# Fitting a nanobody to an EthD domain, side chain by side chain

A methionine on a helix, flexible and greasy, marks this site on an EthD domain-containing protein from Colletotrichum. Around it lie other helical residues, a polar loop and part of a strand.

Target sequence: MPASVTVLYPNEADAKYDFDYYVNSHMPMAAAQWKSSGCTGWSATKYQPTPDGKQPKYSFAGILVFESIDAVHKALASAETAAVMQDVPNYSNKQPEIMIGEDAKTVAA

Starting nanobody: QLQLVESGGGLVQAGGSMRLSCAASRNVFGETVGWHRQAPGKQRELVAKILMLFIDYADSVKGRFTISRDNTKNTVYLQMNSLKVEDTAVYYCAAHDYFKKKTYWGQGTQVTVSS

A model of the two together, with the target as the first chain:
Amino acid sequence: MPASVTVLYPNEADAKYDFDYYVNSHMPMAAAQWKSSGCTGWSATKYQPTPDGKQPKYSFAGILVFESIDAVHKALASAETAAVMQDVPNYSNKQPEIMIGEDAKTVAA
Amino acid sequence: QLQLVESGGGLVQAGGSMRLSCAASRNVFGETVGWHRQAPGKQRELVAKILMLFIDYADSVKGRFTISRDNTKNTVYLQMNSLKVEDTAVYYCAAHDYFKKKTYWGQGTQVTVSS
């Protein structure tokens, strides 16, 4: 069963993010670092206000997809994880929230 | 500001076991938390570290020491088995905050291994 690591960055008044760096440098590097551990792809989402103007709780998120939950554990247990985490200050002054899950079903349109 | 408090040190006979605890004032899962030790007249040396699920040990303690964590208590442990006299040192907990580029240190706990 495929699995994902979801990394959420809070939408707070004092947050400072470089989303272009995140999309163009950080996420490609993280996916490359964890490819040998079974990372198969990634996405990044910049959250928008709802139509009523309510601001989202999170500013953006990244999702890294893995072959299995065991692959996620292998990746997070690998030495490459230090390089991924050491890069976070280059695009964020906030600590992200990290969630791990199994992908119950994936359907391409 | 991060505070770290070590506990669990003391006197133990060679071949014995001891568990050290490092209580953090907040969640440190995404930070590198390590145990360091300093014997009299020696430089402080890294013994073990943990970042998320990544664990690394100094060669001198591999197979004898185990680092672990309980994130519900914001606590990192060092289980020390098959202790040797040369393991005698003050043991310090340290955490590296990547956002502030600063390492926080506890006050240390003495471990004395007698023959």

Every structure and effect here was computed, with a predicted interface, not an experiment, deciding each outcome. Each variant was made from, and compared with, the best design so far, called the template. Numbering is sequential along each chain, not by an antibody scheme.

## 1. Phe99→Trp

Phe99, in the binder's CDR3 loop, rested against target Val88, Asn93, Lys94 and Gln95. Replacing it with tryptophan had a negative predicted effect. No reliable pose emerged, so crowding by the larger ring is only a guess.

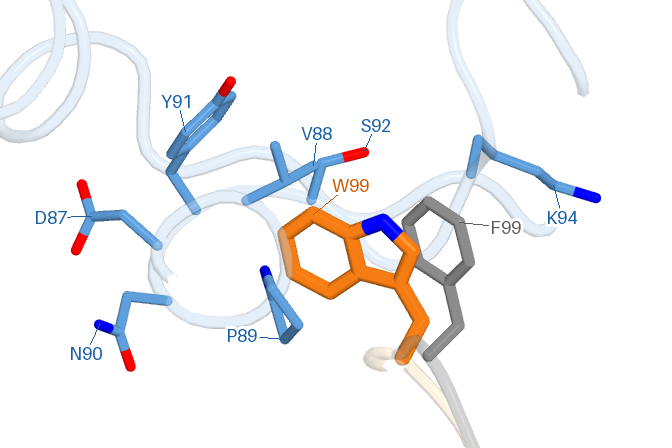
Phe99→Trp laid onto the template's pose near target Val88, Pro89 and Lys94, with the old side chain gray, the new one orange and the target's residues blue. These views use one predicted model apiece and draw its polar contacts as dashes; a bond that most other predictions lack is treated as absent in the text.

## 2. Leu53→Phe

In CDR2, Leu53 touched target His73, Leu76 and Ala77, and its backbone hydrogen-bonded to that of Leu76. The predicted effect of phenylalanine was negative. Its placement was uncertain, but a flat ring may suit this helical surface less well than leucine.

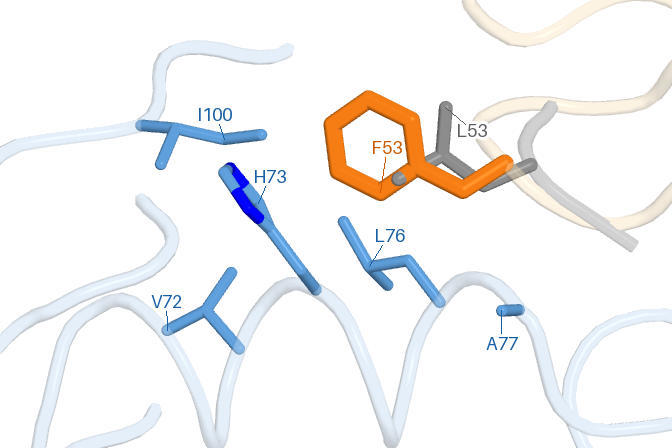
Leu53→Phe beside target His73, Leu76 and Ala77.

## 3. Phe99→Asp

Aspartate replaced the binder ring lying against target Val88 and the loop from Asn93 to Gln95. The prediction came out negative, with no dependable pose. A short, charged side chain probably could not reproduce the ring's packing.

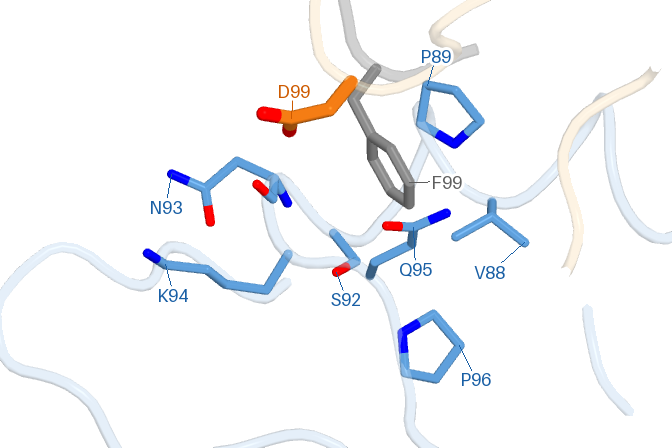
Phe99→Asp overlaid on the template's pose, with target Val88, Lys94 and Gln95.

## 4. Leu51→Phe

Leu51 of CDR2 sat against target Thr81, Ala82 and Met85. Phenylalanine here was negative in the prediction. The complex could not be modelled confidently, though extra bulk might hold CDR2 away from the helix.

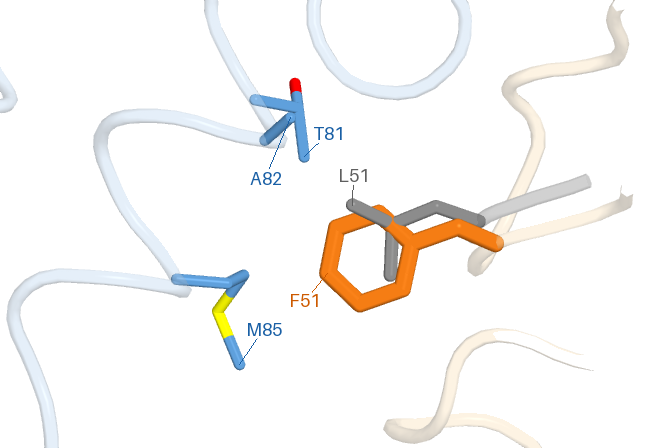
Leu51→Phe facing target Thr81, Ala82 and Met85.

## 5. Leu53→Gln

This mutation put a polar amide where the binder's leucine met target His73, Leu76 and Ala77. A negative predicted effect followed, and the pose was unsettled. Burying an amide without hydrogen-bond partners is costly, which may have mattered here.

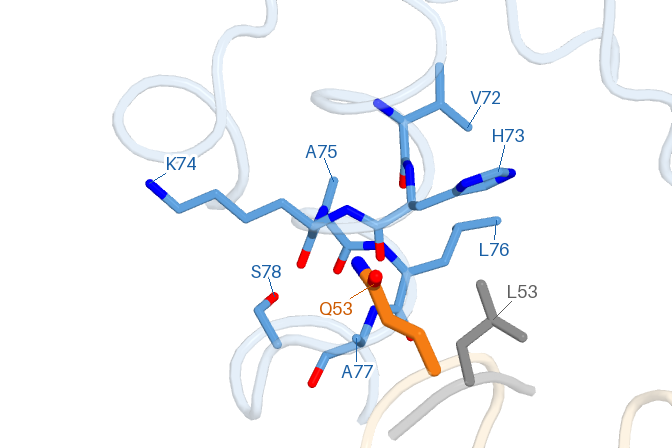
Leu53→Gln placed on the template's pose near target His73, Leu76 and Ala77.

## 6. Phe99→Glu

Glutamate, which reaches farther than aspartate, took the binder ring's place beside target Val88 and Lys94. Its predicted effect was negative too. Without a trustworthy pose there was no evidence of a salt bridge to the lysine, and lost aromatic packing is a plausible cause.

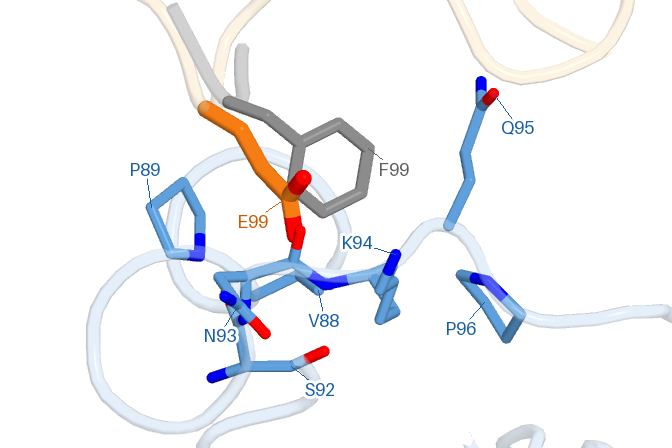
Phe99→Glu superimposed on the template's pose, with target Val88, Asn93 and Lys94.

## 7. Tyr98→Arg

Tyr98 of CDR3 leaned on target Gln86. For arginine, the predicted effect was negative. Its contacts could not be established, but a charged tip may be a poor match for this stretch of the target.

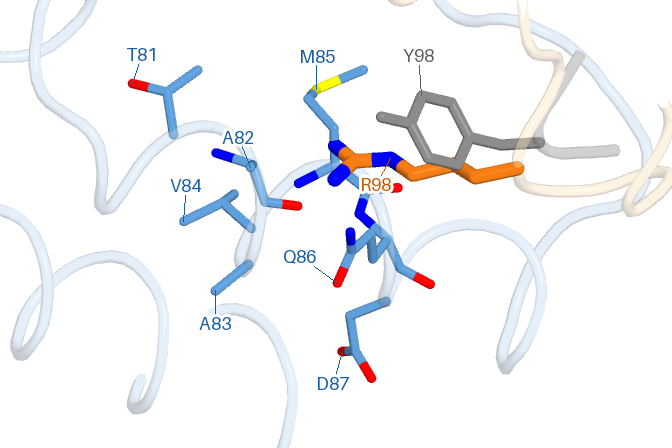
Tyr98→Arg laid onto the template's pose near target Met85, Gln86 and Asp87.

## 8. Leu53→Ile

Isoleucine kept the size and greasiness of the binder leucine that touched target His73, Leu76 and Ala77, while branching closer to the backbone. The predicted effect was negative, and no clear pose resulted. Because the two are isomers, shape or backbone preference probably mattered.

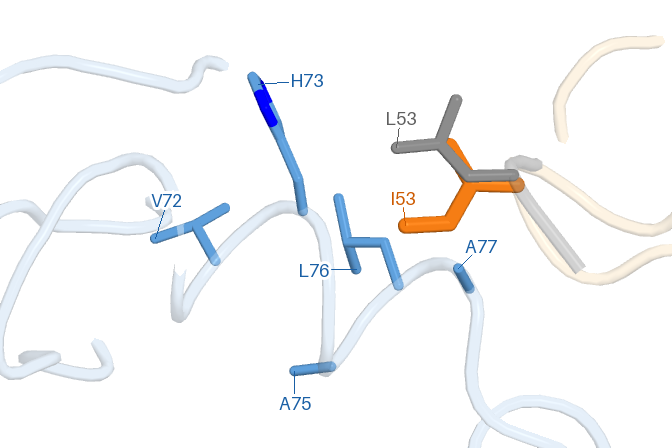
Leu53→Ile overlaid on the template's pose beside target His73, Leu76 and Ala77.

## 9. Leu53→Trp

The largest side chain replaced the same leucine against target His73, Leu76 and Ala77. This gave a negative predicted effect. The geometry remained doubtful, although so much bulk could strain the nearby backbone hydrogen bonds.

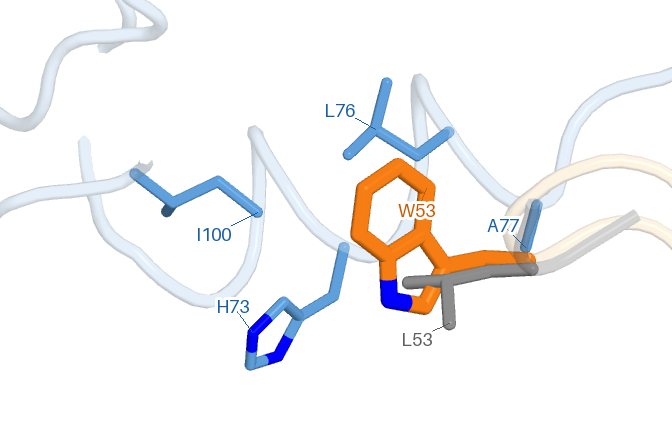
Leu53→Trp placed on the template's pose, with target His73, Leu76 and Ile100.

## 10. Met52→Tyr

Met52 of CDR2 lay against target Thr81 and Met85. With tyrosine, the prediction was negative and offered no firm pose. A rigid ring may be unable to follow the surface as a flexible methionine can.

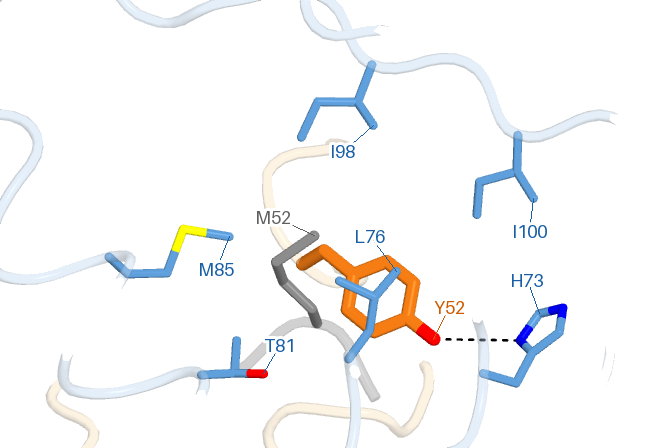
Met52→Tyr among target Leu76, Thr81, Met85 and Ile98.

## 11. Phe54→Ile

The binder's Phe54 covered target Ala77, Ser78 and Ala79 and shared a backbone hydrogen bond with Leu76. Isoleucine had a negative predicted effect. Its position was unresolved, but it may cover these small residues less well than a broad ring.

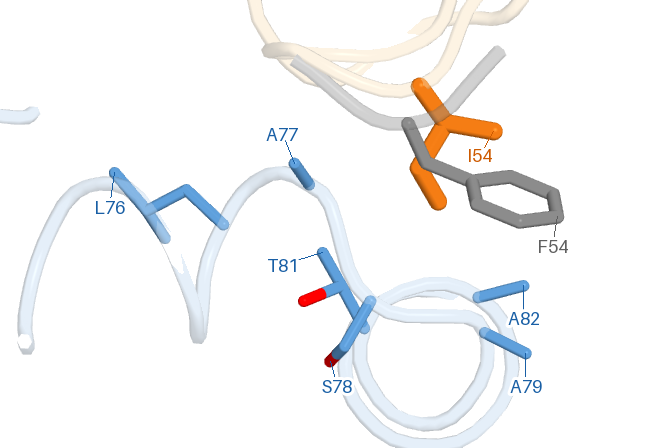
Phe54→Ile next to target Leu76, Ala77, Ser78 and Ala79.

## 12. Phe99→Tyr

Tyrosine added just a hydroxyl to the binder ring contacting target Val88, Asn93, Lys94 and Gln95. The predicted effect was negative. No convincing pose was available to explain it, though the ring's tip may lack room for a polar group.

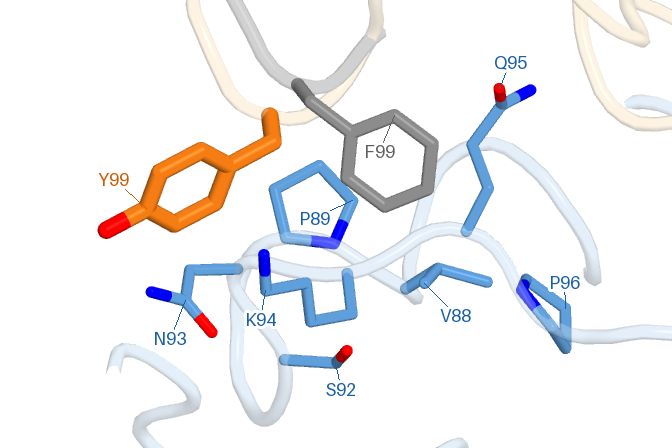
Phe99→Tyr alongside target Val88, Asn93, Lys94 and Gln95.

## 13. Gly30→Ala

Gly30, in CDR1, only grazed target Met85 and Gln95. Adding a methyl group had a large positive predicted effect, and this variant became the template. Ala30 brushed the same residues and also target Ile98. Such light contacts hardly explain the gain; alanine may instead have steadied the loop, since it allows fewer backbone shapes than glycine.

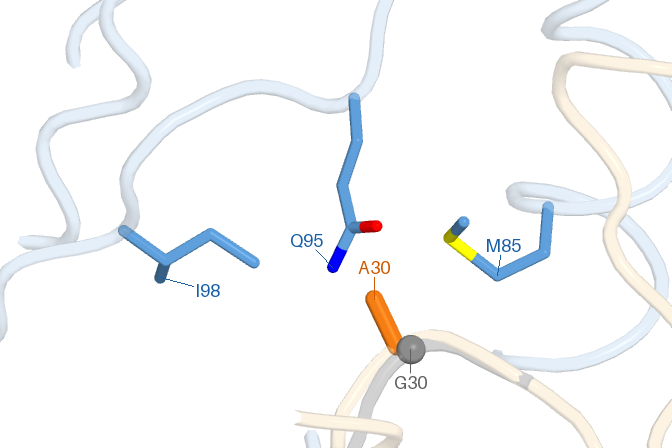
Gly30→Ala near target Met85, Gln95 and Ile98.

## 14. Tyr98→Met

In the Ala30 template, Tyr98 contacted target Met85 and Gln86. Methionine's predicted effect was positive, and it was carried forward with Ala30.

Met98 settled against target Val88 and Pro89 instead. The binder's Phe99 gained contacts with Pro89, Ser92 and Asn93 relative to the Ala30 template and lost Pro96, while the binder's Lys101 left Pro89. A flexible, nonpolar chain may have let CDR3 seat itself better on this hydrophobic patch.

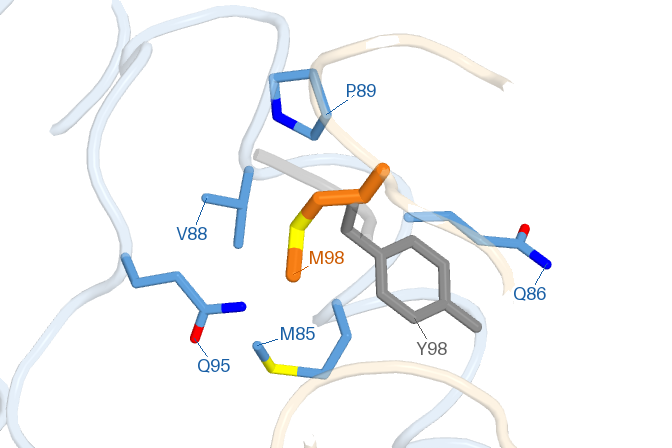
Tyr98→Met with target Met85, Gln86, Val88 and Pro89.

## 15. Phe99→Trp

Tryptophan returned in the new template, where Phe99 spanned target Val88, Pro89 and Ser92 through Gln95. Again the predicted effect was negative. Trp99 kept those contacts except Ser92, and the binder's Met98 picked up target Met85. The larger ring seems to have nudged CDR3 into a poorer fit.

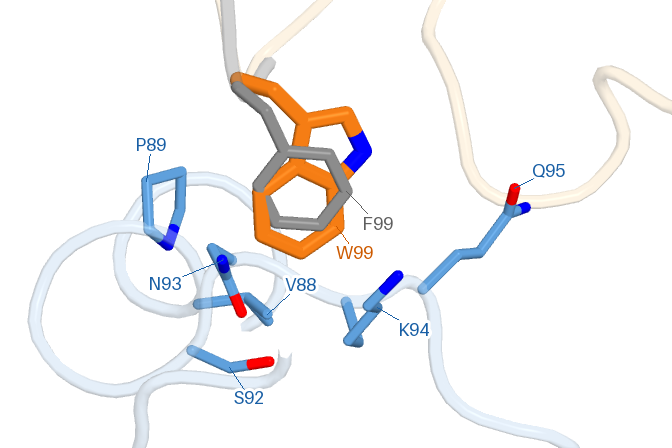
Phe99→Trp beside target Val88, Pro89, Ser92 and Gln95.

## 16. Leu53→His

The template's Leu53 still nestled against target His73, Leu76 and Ala77. Histidine produced a strongly negative predicted effect. It retained the backbone hydrogen bond and the packing against Leu76 and Ala77, but lost His73. A polar ring was probably a poor substitute for leucine's nonpolar shape, even with the backbone anchored.

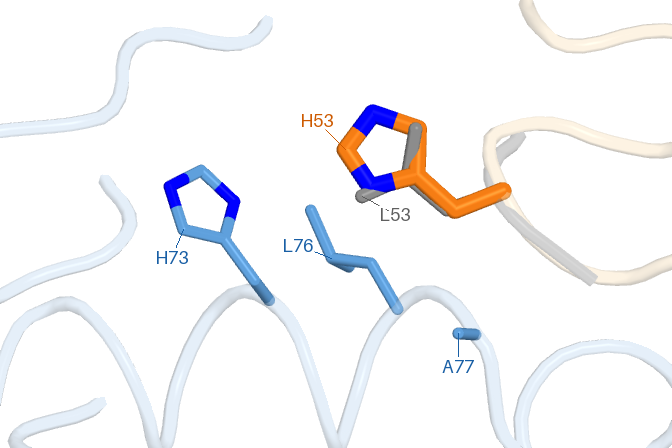
Leu53→His facing target His73, Leu76 and Ala77.

## 17. Lys101→Arg

Lys101 of CDR3 had no consistent contact with the target in this template. The predicted effect of arginine was about neutral, so lysine stayed. Arginine found no lasting partner either, which likely explains why exchanging these positive side chains mattered little.

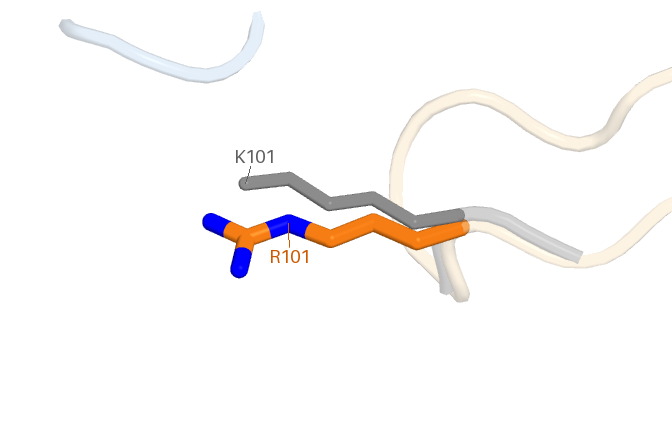
Lys101→Arg, with no target residue close enough to be drawn.

## 18. Met98→Val

The binder's Met98 reached target Val88 and Pro89. Shortening it to valine was negative in the prediction. Val98 held only Pro89, suggesting that this position needed reach as well as nonpolar character.

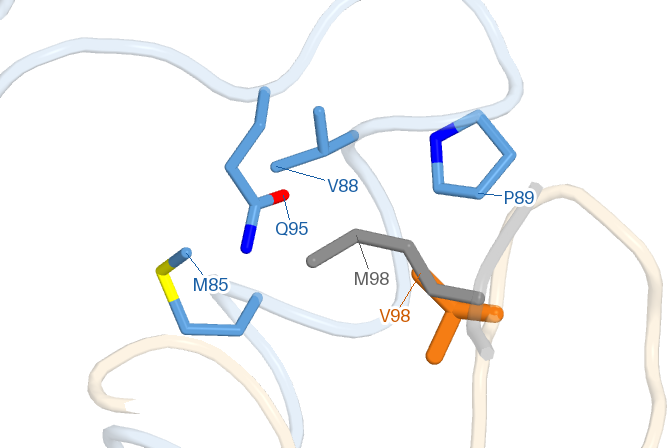
Met98→Val near target Met85, Val88 and Pro89.

## 19. Arg26→Tyr

Arg26, in CDR1, made glancing contact with target Gln95. Tyrosine left the prediction essentially unchanged and was not kept. It made no persistent contact, so the original one probably contributed little.

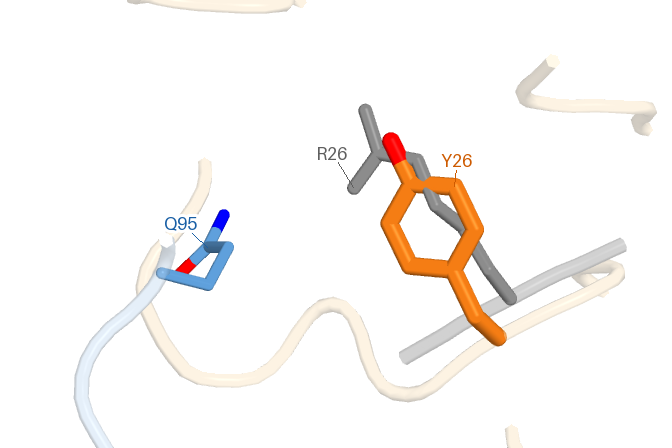
Arg26→Tyr with target Gln95.

## The resulting design

The best design combined Gly30→Ala + Tyr98→Met, with a large positive predicted effect relative to the start.

Final nanobody: QLQLVESGGGLVQAGGSMRLSCAASRNVFAETVGWHRQAPGKQRELVAKILMLFIDYADSVKGRFTISRDNTKNTVYLQMNSLKVEDTAVYYCAAHDMFKKKTYWGQGTQVTVSS

Its interface was modelled with moderate confidence. Alongside the CDR2 and CDR3 packing, the binder's Glu31 hydrogen-bonded to target Gln95, and its Met52 also reached target Leu76 and Ile98.

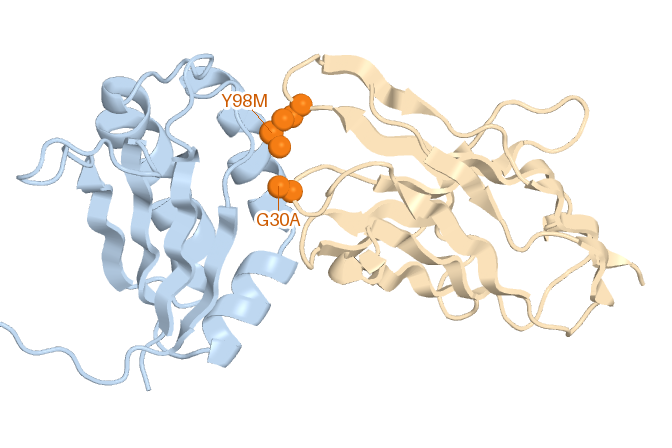
The whole final complex, with the target pale blue, the binder pale orange and the side chains from Gly30→Ala + Tyr98→Met as orange spheres.

## What this target wants from a binder

The predictions favored a largely nonpolar grip. In CDR2, Leu51, Met52, Leu53 and Phe54 covered the target from His73 to Met85, with the backbones of the latter pair hydrogen-bonded to Leu76. The preferred side chains were leucine at 51 and 53, a flexible chain at 52 and a ring at 54.

In CDR3, they favored a long, pliable, nonpolar residue at 98 against target Val88 and Pro89, and plain phenylalanine at 99 against the adjoining loop. In CDR1, alanine in place of glycine at 30 gave the largest predicted gain despite little contact. The swaps at binder positions 26 and 101 made little difference.

The predictions argued against rings at binder positions 51 to 53, polar side chains at 53, isoleucine at 53 or 54, arginine or valine at 98, and acids or enlarged rings at 99. Many of those variants lacked a reliable pose, so the preferences are firmer than the reasons offered for them.